The target is mRNA interferase, and the binder is a nanobody (VHH), numbered sequentially along its chain.

Target sequence: MVSARVANIRRYGLYWANLDPTRGSEIAKTRPVLVVSPDAMNQRVDTVVVCPLTSQLHPQWASRVACDCDGRPSEVAVDQIRTVSKSRLGKTLGKLDSATAAEVRAVIRLLYAEI

Starting nanobody: EVQLVESGGGLVQPGGSLRLSCAASGFNDDIIVMSWVRQAPGKGLEWVATIDYDGNSTDYVDSVKGRFTISRDNAKKSLYLQMNSLRAEDTAVYYCAKQSVSDEDDLYRGQGTLVTVSS

Structure prediction before any mutation:
Amino acid sequence: MVSARVANIRRYGLYWANLDPTRGSEIAKTRPVLVVSPDAMNQRVDTVVVCPLTSQLHPQWASRVACDCDGRPSEVAVDQIRTVSKSRLGKTLGKLDSATAAEVRAVIRLLYAEI
Amino acid sequence: EVQLVESGGGLVQPGGSLRLSCAASGFNDDIIVMSWVRQAPGKGLEWVATIDYDGNSTDYVDSVKGRFTISRDNAKKSLYLQMNSLRAEDTAVYYCAKQSVSDEDDLYRGQGTLVTVSS
């Protein structure tokens, strides 16, 4: 099976990633993930910070950002933000559009900012 | 629906040039990584080149580096492969491709365009 090669890991890049093994309610399996760590960090360390994409929708949750995957409704699960080894990242899929990336940044701030 | 339509193939002599085009629709191709892959007669698919969404990051299989150039025109929703210094081993059906987000092992691709390099 032929696949696109991974060049460099970039902020707001989308990649296939193997998230297993996991525990409890953590999103598992091989699925697309969004890199949210800044590129200065991505260049210097062996880990990246990602949010998985999921088709298990929770539109009432403030921690989810709606997105479209090949015409199918999906969400960036910011509530499942985690650090993973770069070795878990596989094929590159593209980059999240800038408007959706801004929404992801806003949700990250919402979850971690003191009100 | 994702649709990819390749064109520009043909018969060319060794050392010649050819420019392949791909018309893409059914997704926002200015944010998607796109690739060219090829299949020589009786062989499996081989990855050839990849270009990121803004055209600034490209990568190539070693056998075509310096001879092939991938580019895109997001206003025309088009992907291109400029092939120079063609060799007999470049003979193949060429496909433009986008990685599926539903199945890691699957690619969206078109019908392909045949490139034959022969004296």

Every structure here, and the direction of every change in binding, is a computational prediction that no measurement has confirmed.

Trial 1 takes the starting nanobody as the incumbent. After D59W and Q99P, the binder is predicted to lose affinity. In the incumbent, Asp59 in CDR2 forms a salt bridge with target Arg5, and Gln99 in CDR3 rests against target Leu93. Tryptophan removes the charge and proline restricts the backbone, but the variant has no reliable pose to show which matters.

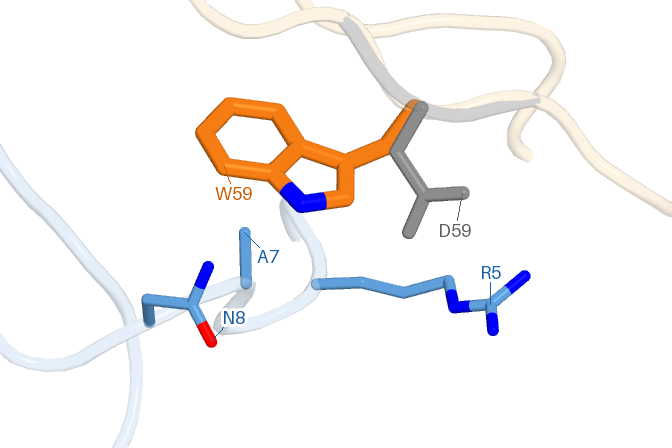
D59W overlaid on the incumbent's pose near target Arg5, Ala7 and Asn8, with the old side chain gray, the new one orange and target residues blue. These views use one predicted model apiece and draw its polar contacts as dashes; the text counts only contacts that most of the models share.

With D29F and Q99H in trial 2, the binder is expected to bind less avidly. Its Asp29, in CDR1, has no lasting contact to lose, whereas histidine puts a rigid ring where a flexible glutamine meets target Leu93. That makes Q99H the likelier cause, though the new contacts are uncertain.

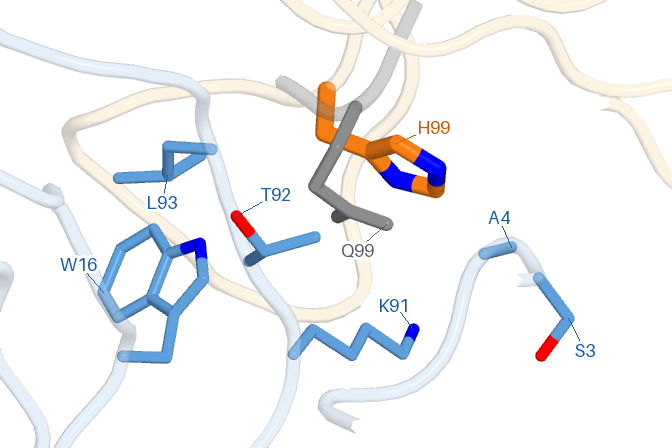
Q99H, with target Trp16, Lys91, Thr92 and Leu93.

Trial 3 is the D59Y and E104I variant. Predicted verdict: an impaired binder. Tyrosine cannot keep the salt bridge to target Arg5. In CDR3, Glu104 lies against target Trp16 and Lys91, with a backbone hydrogen bond to the lysine. Removing two acids beside basic target residues may be the cost, but no dependable pose confirms it.

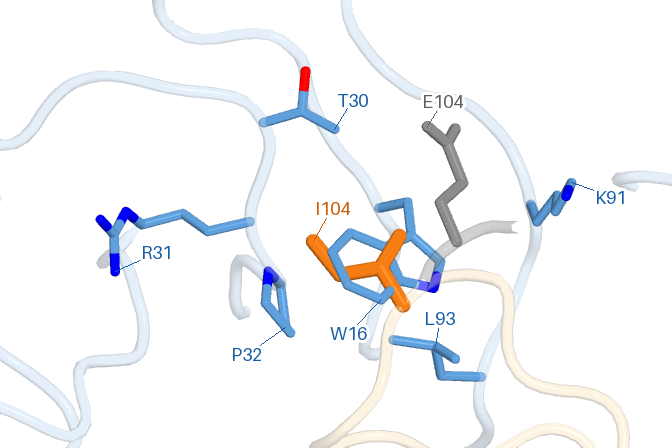
E104I overlaid on the incumbent's pose, near target Trp16, Thr30 and Lys91.

Introducing Q99H and S102D in trial 4 decreases predicted affinity. The incumbent's Ser102, in CDR3, hydrogen bonds to target Arg72, so aspartate looks like a reasonable match on charge. The variant cannot be placed with confidence, however, and the loss could come from either substitution.

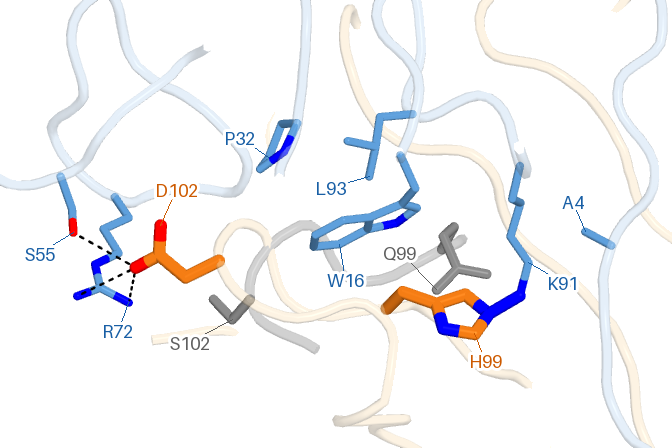
S102D and Q99H, with target Trp16, Arg72, Lys91 and Leu93.

After V33E and S57W in trial 5, the binder shows a computed loss in affinity relative to the incumbent. Val33 in CDR1 sits against target Thr92 and Leu93, while Ser57 in CDR2 only grazes target Arg10. The new arrangement is unresolved, but pushing a carboxylate into a nonpolar contact is a plausible penalty, since it must shed water to fit.

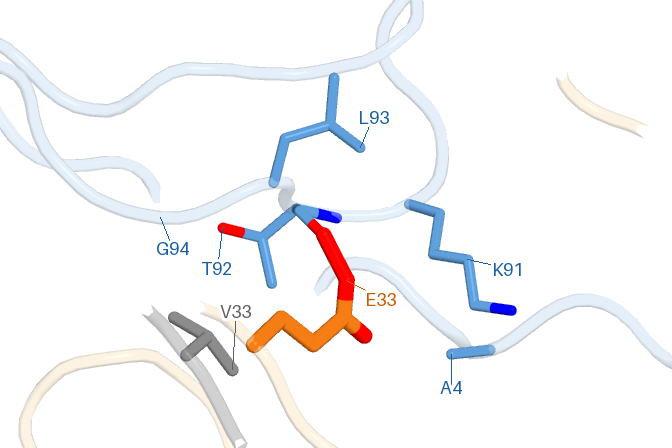
V33E, with target Thr92, Leu93 and Gly94.

With S102D and E104P in trial 6, the prediction is that the binder may well hold the target less tightly. Both substitutions fall in CDR3, replacing the serine that bonds to target Arg72 and the glutamate beside target Trp16 and Lys91. No trustworthy pose emerges, so the contacts cannot separate their effects.

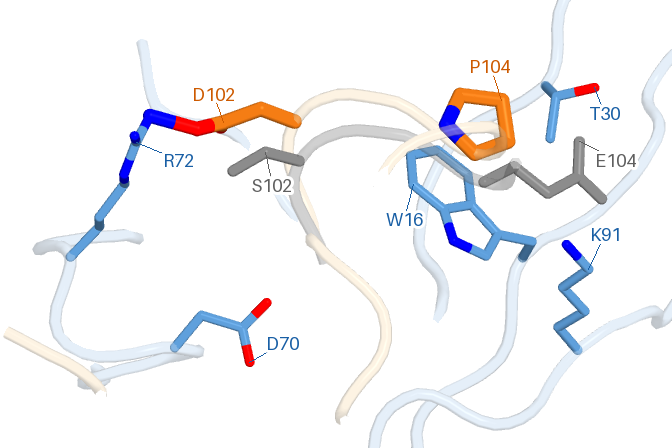
E104P and S102D, with target Trp16, Arg72 and Lys91.

Trial 7 pairs V101W with E104P. Predicted verdict: a roughly equivalent binder, so the incumbent stays. In CDR3, Trp101 keeps valine's contacts with target Cys69, Asp70 and Leu93, including the backbone hydrogen bond to Asp70, and also reaches Leu14. The binder's Pro104 retains target Trp16 and the backbone bond to Lys91, but leans on Thr30 in place of Lys91. Binder Gln99 gains a hydrogen bond to that lysine.

The added contacts bring no clear benefit. Still, Pro104 is tolerated here, which casts some suspicion on S102D in the previous trial.

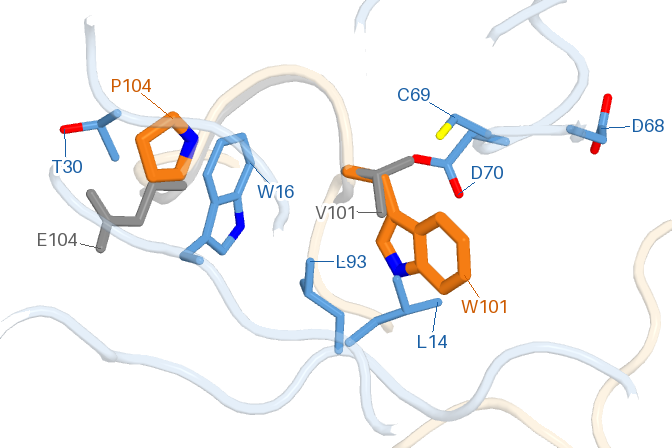
V101W and E104P, with target Leu14, Trp16, Thr30, Cys69, Asp70 and Leu93.

Introducing I31L and D103L in trial 8 lowers modelled affinity. Ile31 in CDR1 makes a backbone-to-backbone hydrogen bond with target Lys95 and touches Asp97, while Asp103 in CDR3 just brushes target Trp16. Leucine branches differently from isoleucine and might unsettle that backbone pairing, although without a reliable pose this is conjecture.

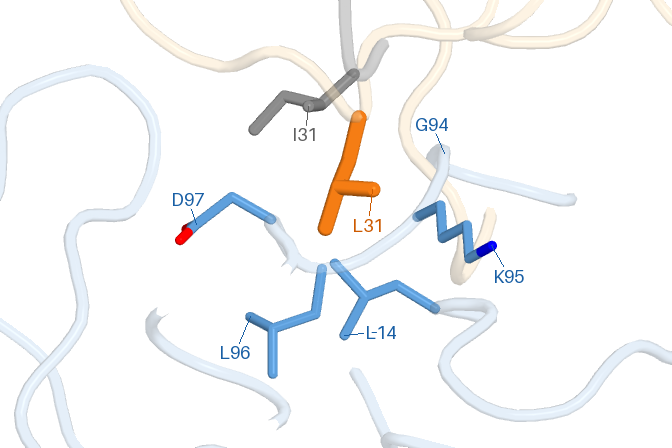
I31L overlaid on the incumbent's pose, near target Gly94, Lys95 and Asp97.

After D29F and D59W in trial 9, the binder shows a predicted gain in affinity, and this variant becomes the incumbent. Its residue 59 trades the salt bridge with target Arg5 for packing against Ala7, and its residue 29 has no persistent contact before or after. A broad indole covering nonpolar surface could outweigh an exposed ion pair, but neither substitution is isolated. Each has also appeared in a losing pair, so a failed pair need not condemn both members.

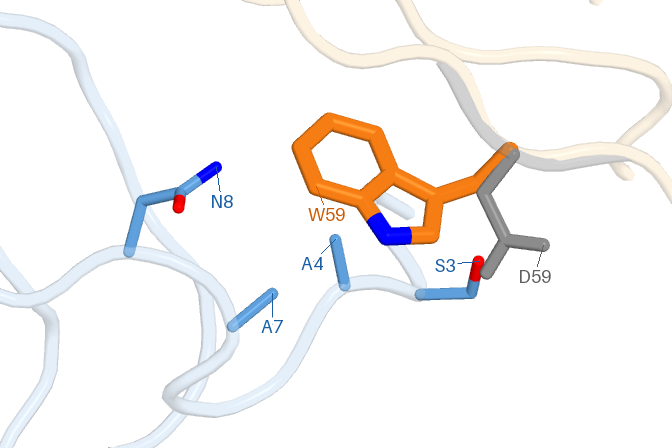
D59W, with the old binder overlaid on the new pose, near target Ala4, Ala7 and Asn8.

With Y53F and S100Y in trial 10, the binder is expected to bind far less avidly than the new incumbent. Tyr53 in CDR2 lies across target Arg10, Gly94 and Lys95, and Ser100 in CDR3 lightly touches target Trp16, Asp70 and Leu93. One site loses a hydroxyl and the other gains a large ring that may not fit. With the pose uncertain, either could be responsible.

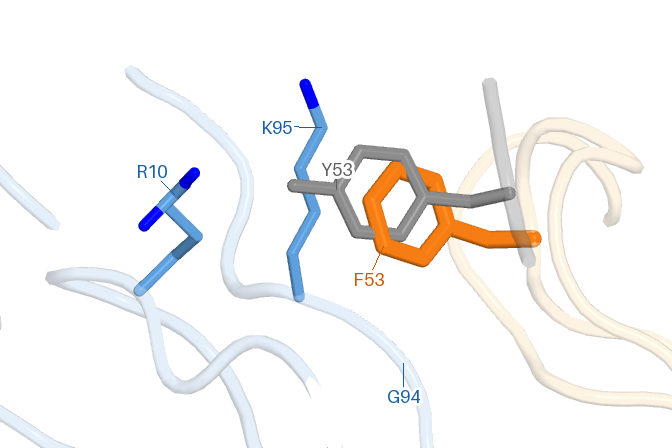
Y53F, with target Arg10, Gly94 and Lys95.

Trial 11 is the N56S and Q99M variant. Predicted verdict: an improved binder, and both substitutions are carried forward. In CDR2, Ser56 just reaches target Arg10, where asparagine has no stable contact. The binder's Met99 keeps target Leu93 and adds Lys91. A nonpolar side chain plausibly suits the leucine and the lysine's hydrocarbon stem better than an amide does, though the serine may share the credit.

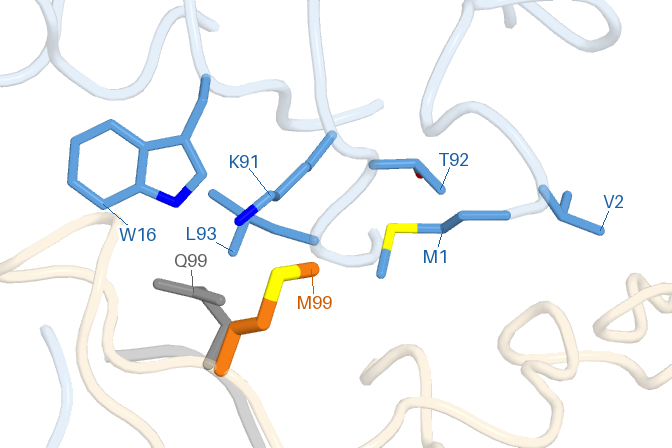
Q99M, with target Trp16, Lys91, Thr92 and Leu93.

Introducing S57H and S100L in trial 12 sharply decreases predicted affinity. The binder's His57 firms up a marginal contact with target Asn8, while its Leu100 only skims target Asp70 and Arg72.

The wider changes are elsewhere in CDR3. Binder Val101 exchanges target Leu93 for Leu14, and binder Glu104 loses both target Trp16 and its backbone bond to Lys91. Binder Asp103 gains a salt bridge to target Arg31 and a hydrogen bond to Ser55. The loop seems to shift, and its new polar contacts apparently do not repay what it gives up.

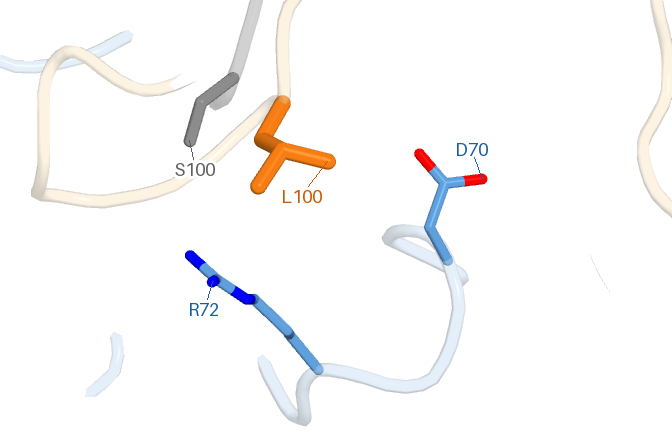
S100L, with target Asp70 and Arg72.

After V33K and D52N in trial 13, the binder shows a large computed loss in affinity. The incumbent's Val33 nestles against target Thr92 and Leu93 and pairs backbones with the latter, and its Asp52 in CDR2 forms a salt bridge with target Arg10. No dependable pose is found. The pair probably suffers from adding charge at a nonpolar contact, from removing charge where it has a partner, or from both.

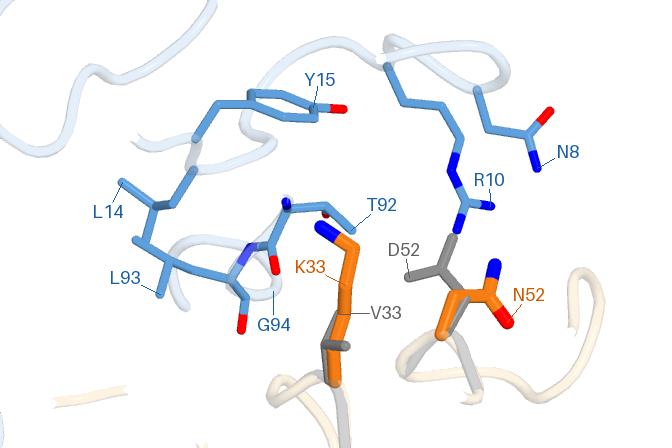
V33K and D52N overlaid on the incumbent's pose, near target Arg10, Thr92 and Leu93.

With D52Y and S100N in trial 14, the binder is predicted to bind much less avidly. Tyrosine removes the acid that pairs with target Arg10, and asparagine enlarges the small residue near target Trp16, Asp70 and Leu93. The new contacts are unknown, but a second steep loss on replacing binder Asp52 suggests that its salt bridge matters.

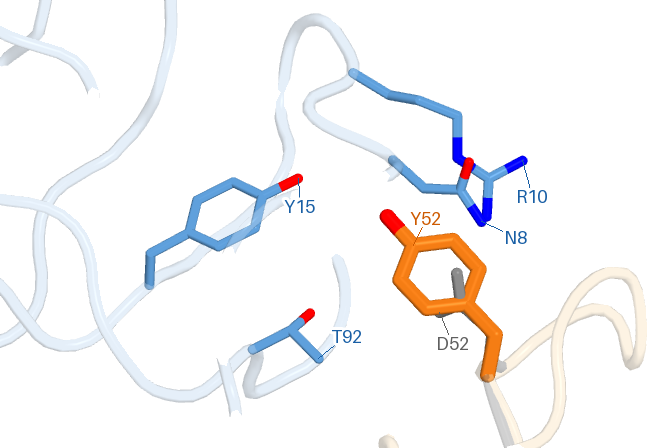
D52Y overlaid on the incumbent's pose, near target Asn8, Arg10 and Tyr15.

Trial 15 combines Y53I and D103S. Predicted verdict: a severely impaired binder. The incumbent's Tyr53 both hydrogen bonds to and lies against target Arg10, whereas isoleucine reaches only target Gly94 and Lys95. Binder Asp54 also loses its salt bridge to that arginine. Further off, binder Ile31 swaps its packing from target Lys95 to Cys69, which binder Val101 releases.

The binder's residue 103 merely grazes target Trp16 either way, so the weakened hold on target Arg10 is the likelier explanation.

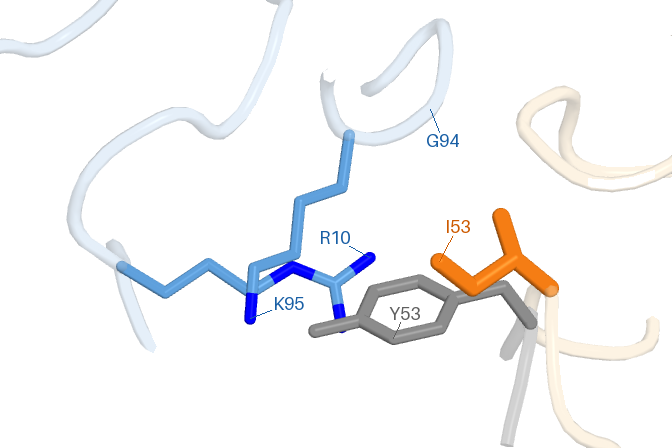
Y53I, with target Arg10, Gly94 and Lys95.

Introducing K98A and S102T in trial 16 greatly decreases modelled affinity. Lys98 in CDR3 forms a salt bridge with target Asp70, which alanine cannot do. Threonine keeps the kind of hydroxyl that serine offers target Arg72. The missing charge is therefore the stronger suspect, though there is no reliable pose to check.

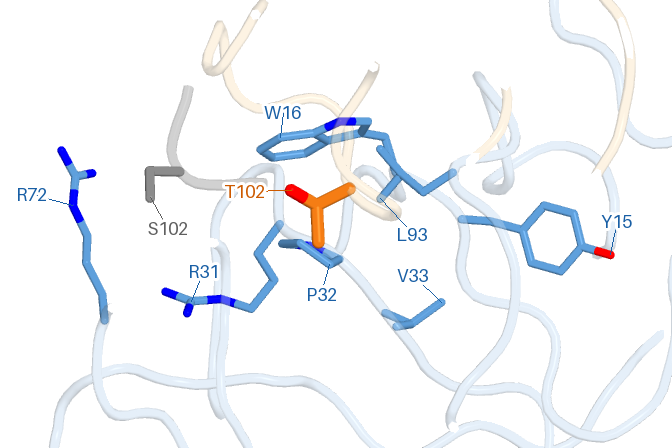
S102T overlaid on the incumbent's pose, near target Trp16, Pro32 and Arg72.

After Y53D and S57D in trial 17, the binder is expected to show a steep loss in affinity. More acid in CDR2 might seem to suit target Arg10, but aspartate cannot cover Arg10, Gly94 and Lys95 as the tyrosine ring does. Binder Ser57 has only a glancing contact with target Asn8. The variant's placement is uncertain, but the result fits a need for tyrosine's shape as well as its polarity.

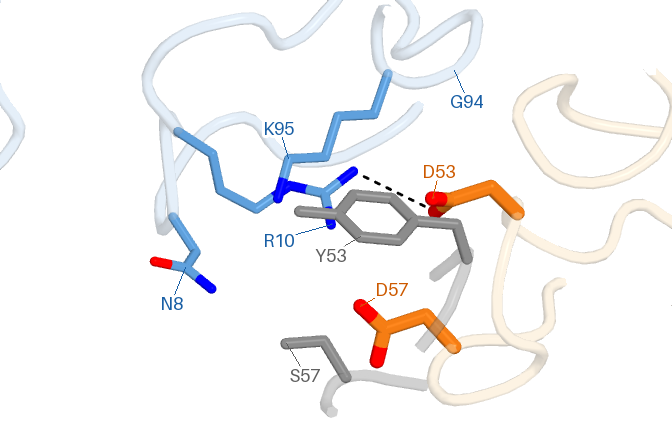
Y53D and S57D, with target Asn8, Arg10, Gly94 and Lys95.

With I31E and E104R in trial 18, the binder is modelled as binding far less avidly. Its Ile31 rests on target Lys95 and Asp97, and its Glu104 touches target Trp16 and makes a backbone bond to Lys91. The substitutions would put an acid beside an acid and a base beside a base. Repulsion is a reasonable inference, although no settled pose demonstrates it.

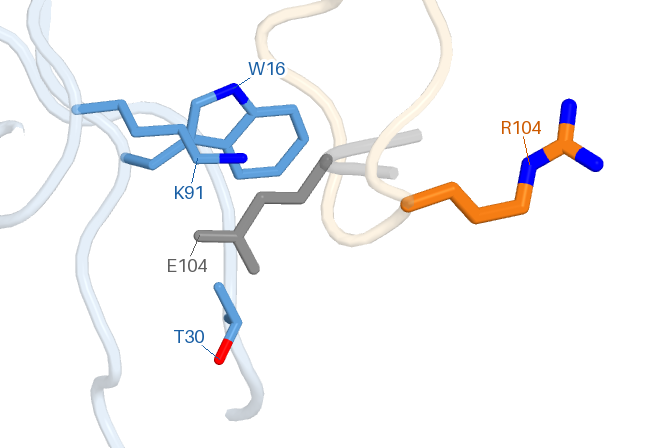
E104R overlaid on the incumbent's pose, near target Trp16, Thr30 and Lys91.

Trial 19 is the M99P and S102T variant. Predicted verdict: a greatly improved binder, which becomes the incumbent. Its Pro99 keeps target Leu93 but gives up Lys91, and its Thr102 exchanges the hydrogen bond to target Arg72 for packing against Cys69 and Arg72. Binder Trp59 now also reaches target Arg5 and Thr92.

Proline may hold CDR3 in a useful shape while threonine's methyl group adds nonpolar contact, but their shares cannot be separated. Pro99 appears in a loss in trial 1 and Thr102 in another in trial 16, so the accompanying sequence evidently matters.

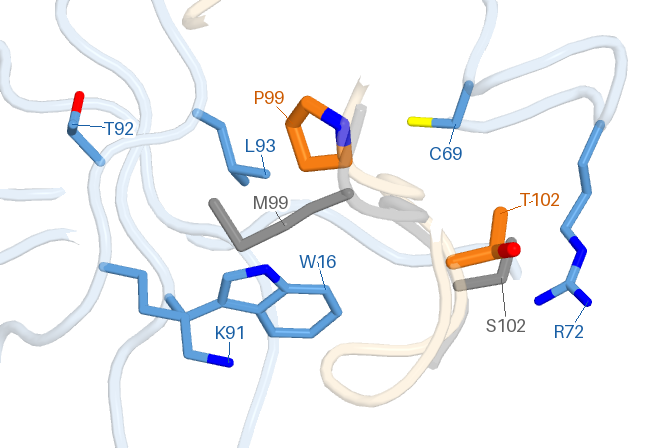
M99P and S102T, with target Cys69, Arg72, Lys91 and Leu93.

That variant is the best of the series and is predicted to bind far better than the start. It carries D29F, N56S, D59W, Q99P and S102T.

Final nanobody: EVQLVESGGGLVQPGGSLRLSCAASGFNFDIIVMSWVRQAPGKGLEWVATIDYDGSSTWYVDSVKGRFTISRDNAKKSLYLQMNSLRAEDTAVYYCAKPSVTDEDDLYRGQGTLVTVSS

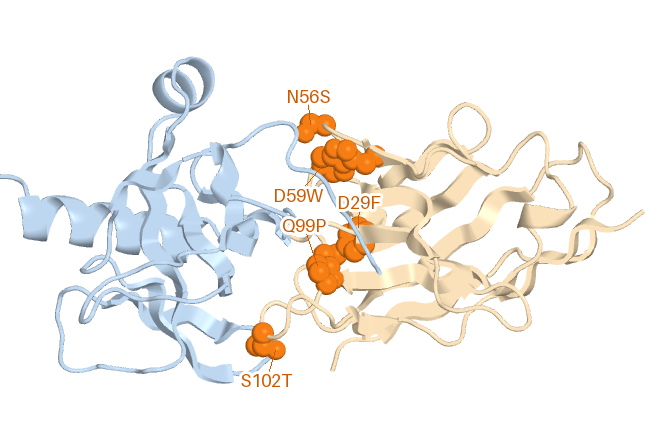
The whole final complex, with the target pale blue, the binder pale orange and side chains that differ from the start as orange spheres.

Against this target, the predictions favor a binder whose CDR1 pairs backbones with target Leu93 and Lys95, using the branched, nonpolar Val33 and Ile31. In CDR2 they favor surrounding target Arg10 with the acids Asp52 and Asp54, the ring and hydroxyl of Tyr53, and a small hydrogen-bonding Ser56. A large aromatic at binder position 59 covers target Arg5, Ala7 and Thr92, while framework Leu45 and Trp47 meet the target's N-terminus.

In CDR3, the favored pattern is a positive Lys98 for target Asp70, which binder Tyr108 also touches, with nonpolar Pro99 and Val101 over target Leu93 and a small Ser100 between them. Binder Thr102 fits against target Cys69 and Arg72, and binder Glu104 against target Trp16 and Lys91.

Because every trial changes two residues, the cautions are inferences. On the binder, the predictions argue against charge at 31 or 33, bulk at 100, aspartate at 102, arginine at 104, and replacing Asp52, Tyr53 or Lys98.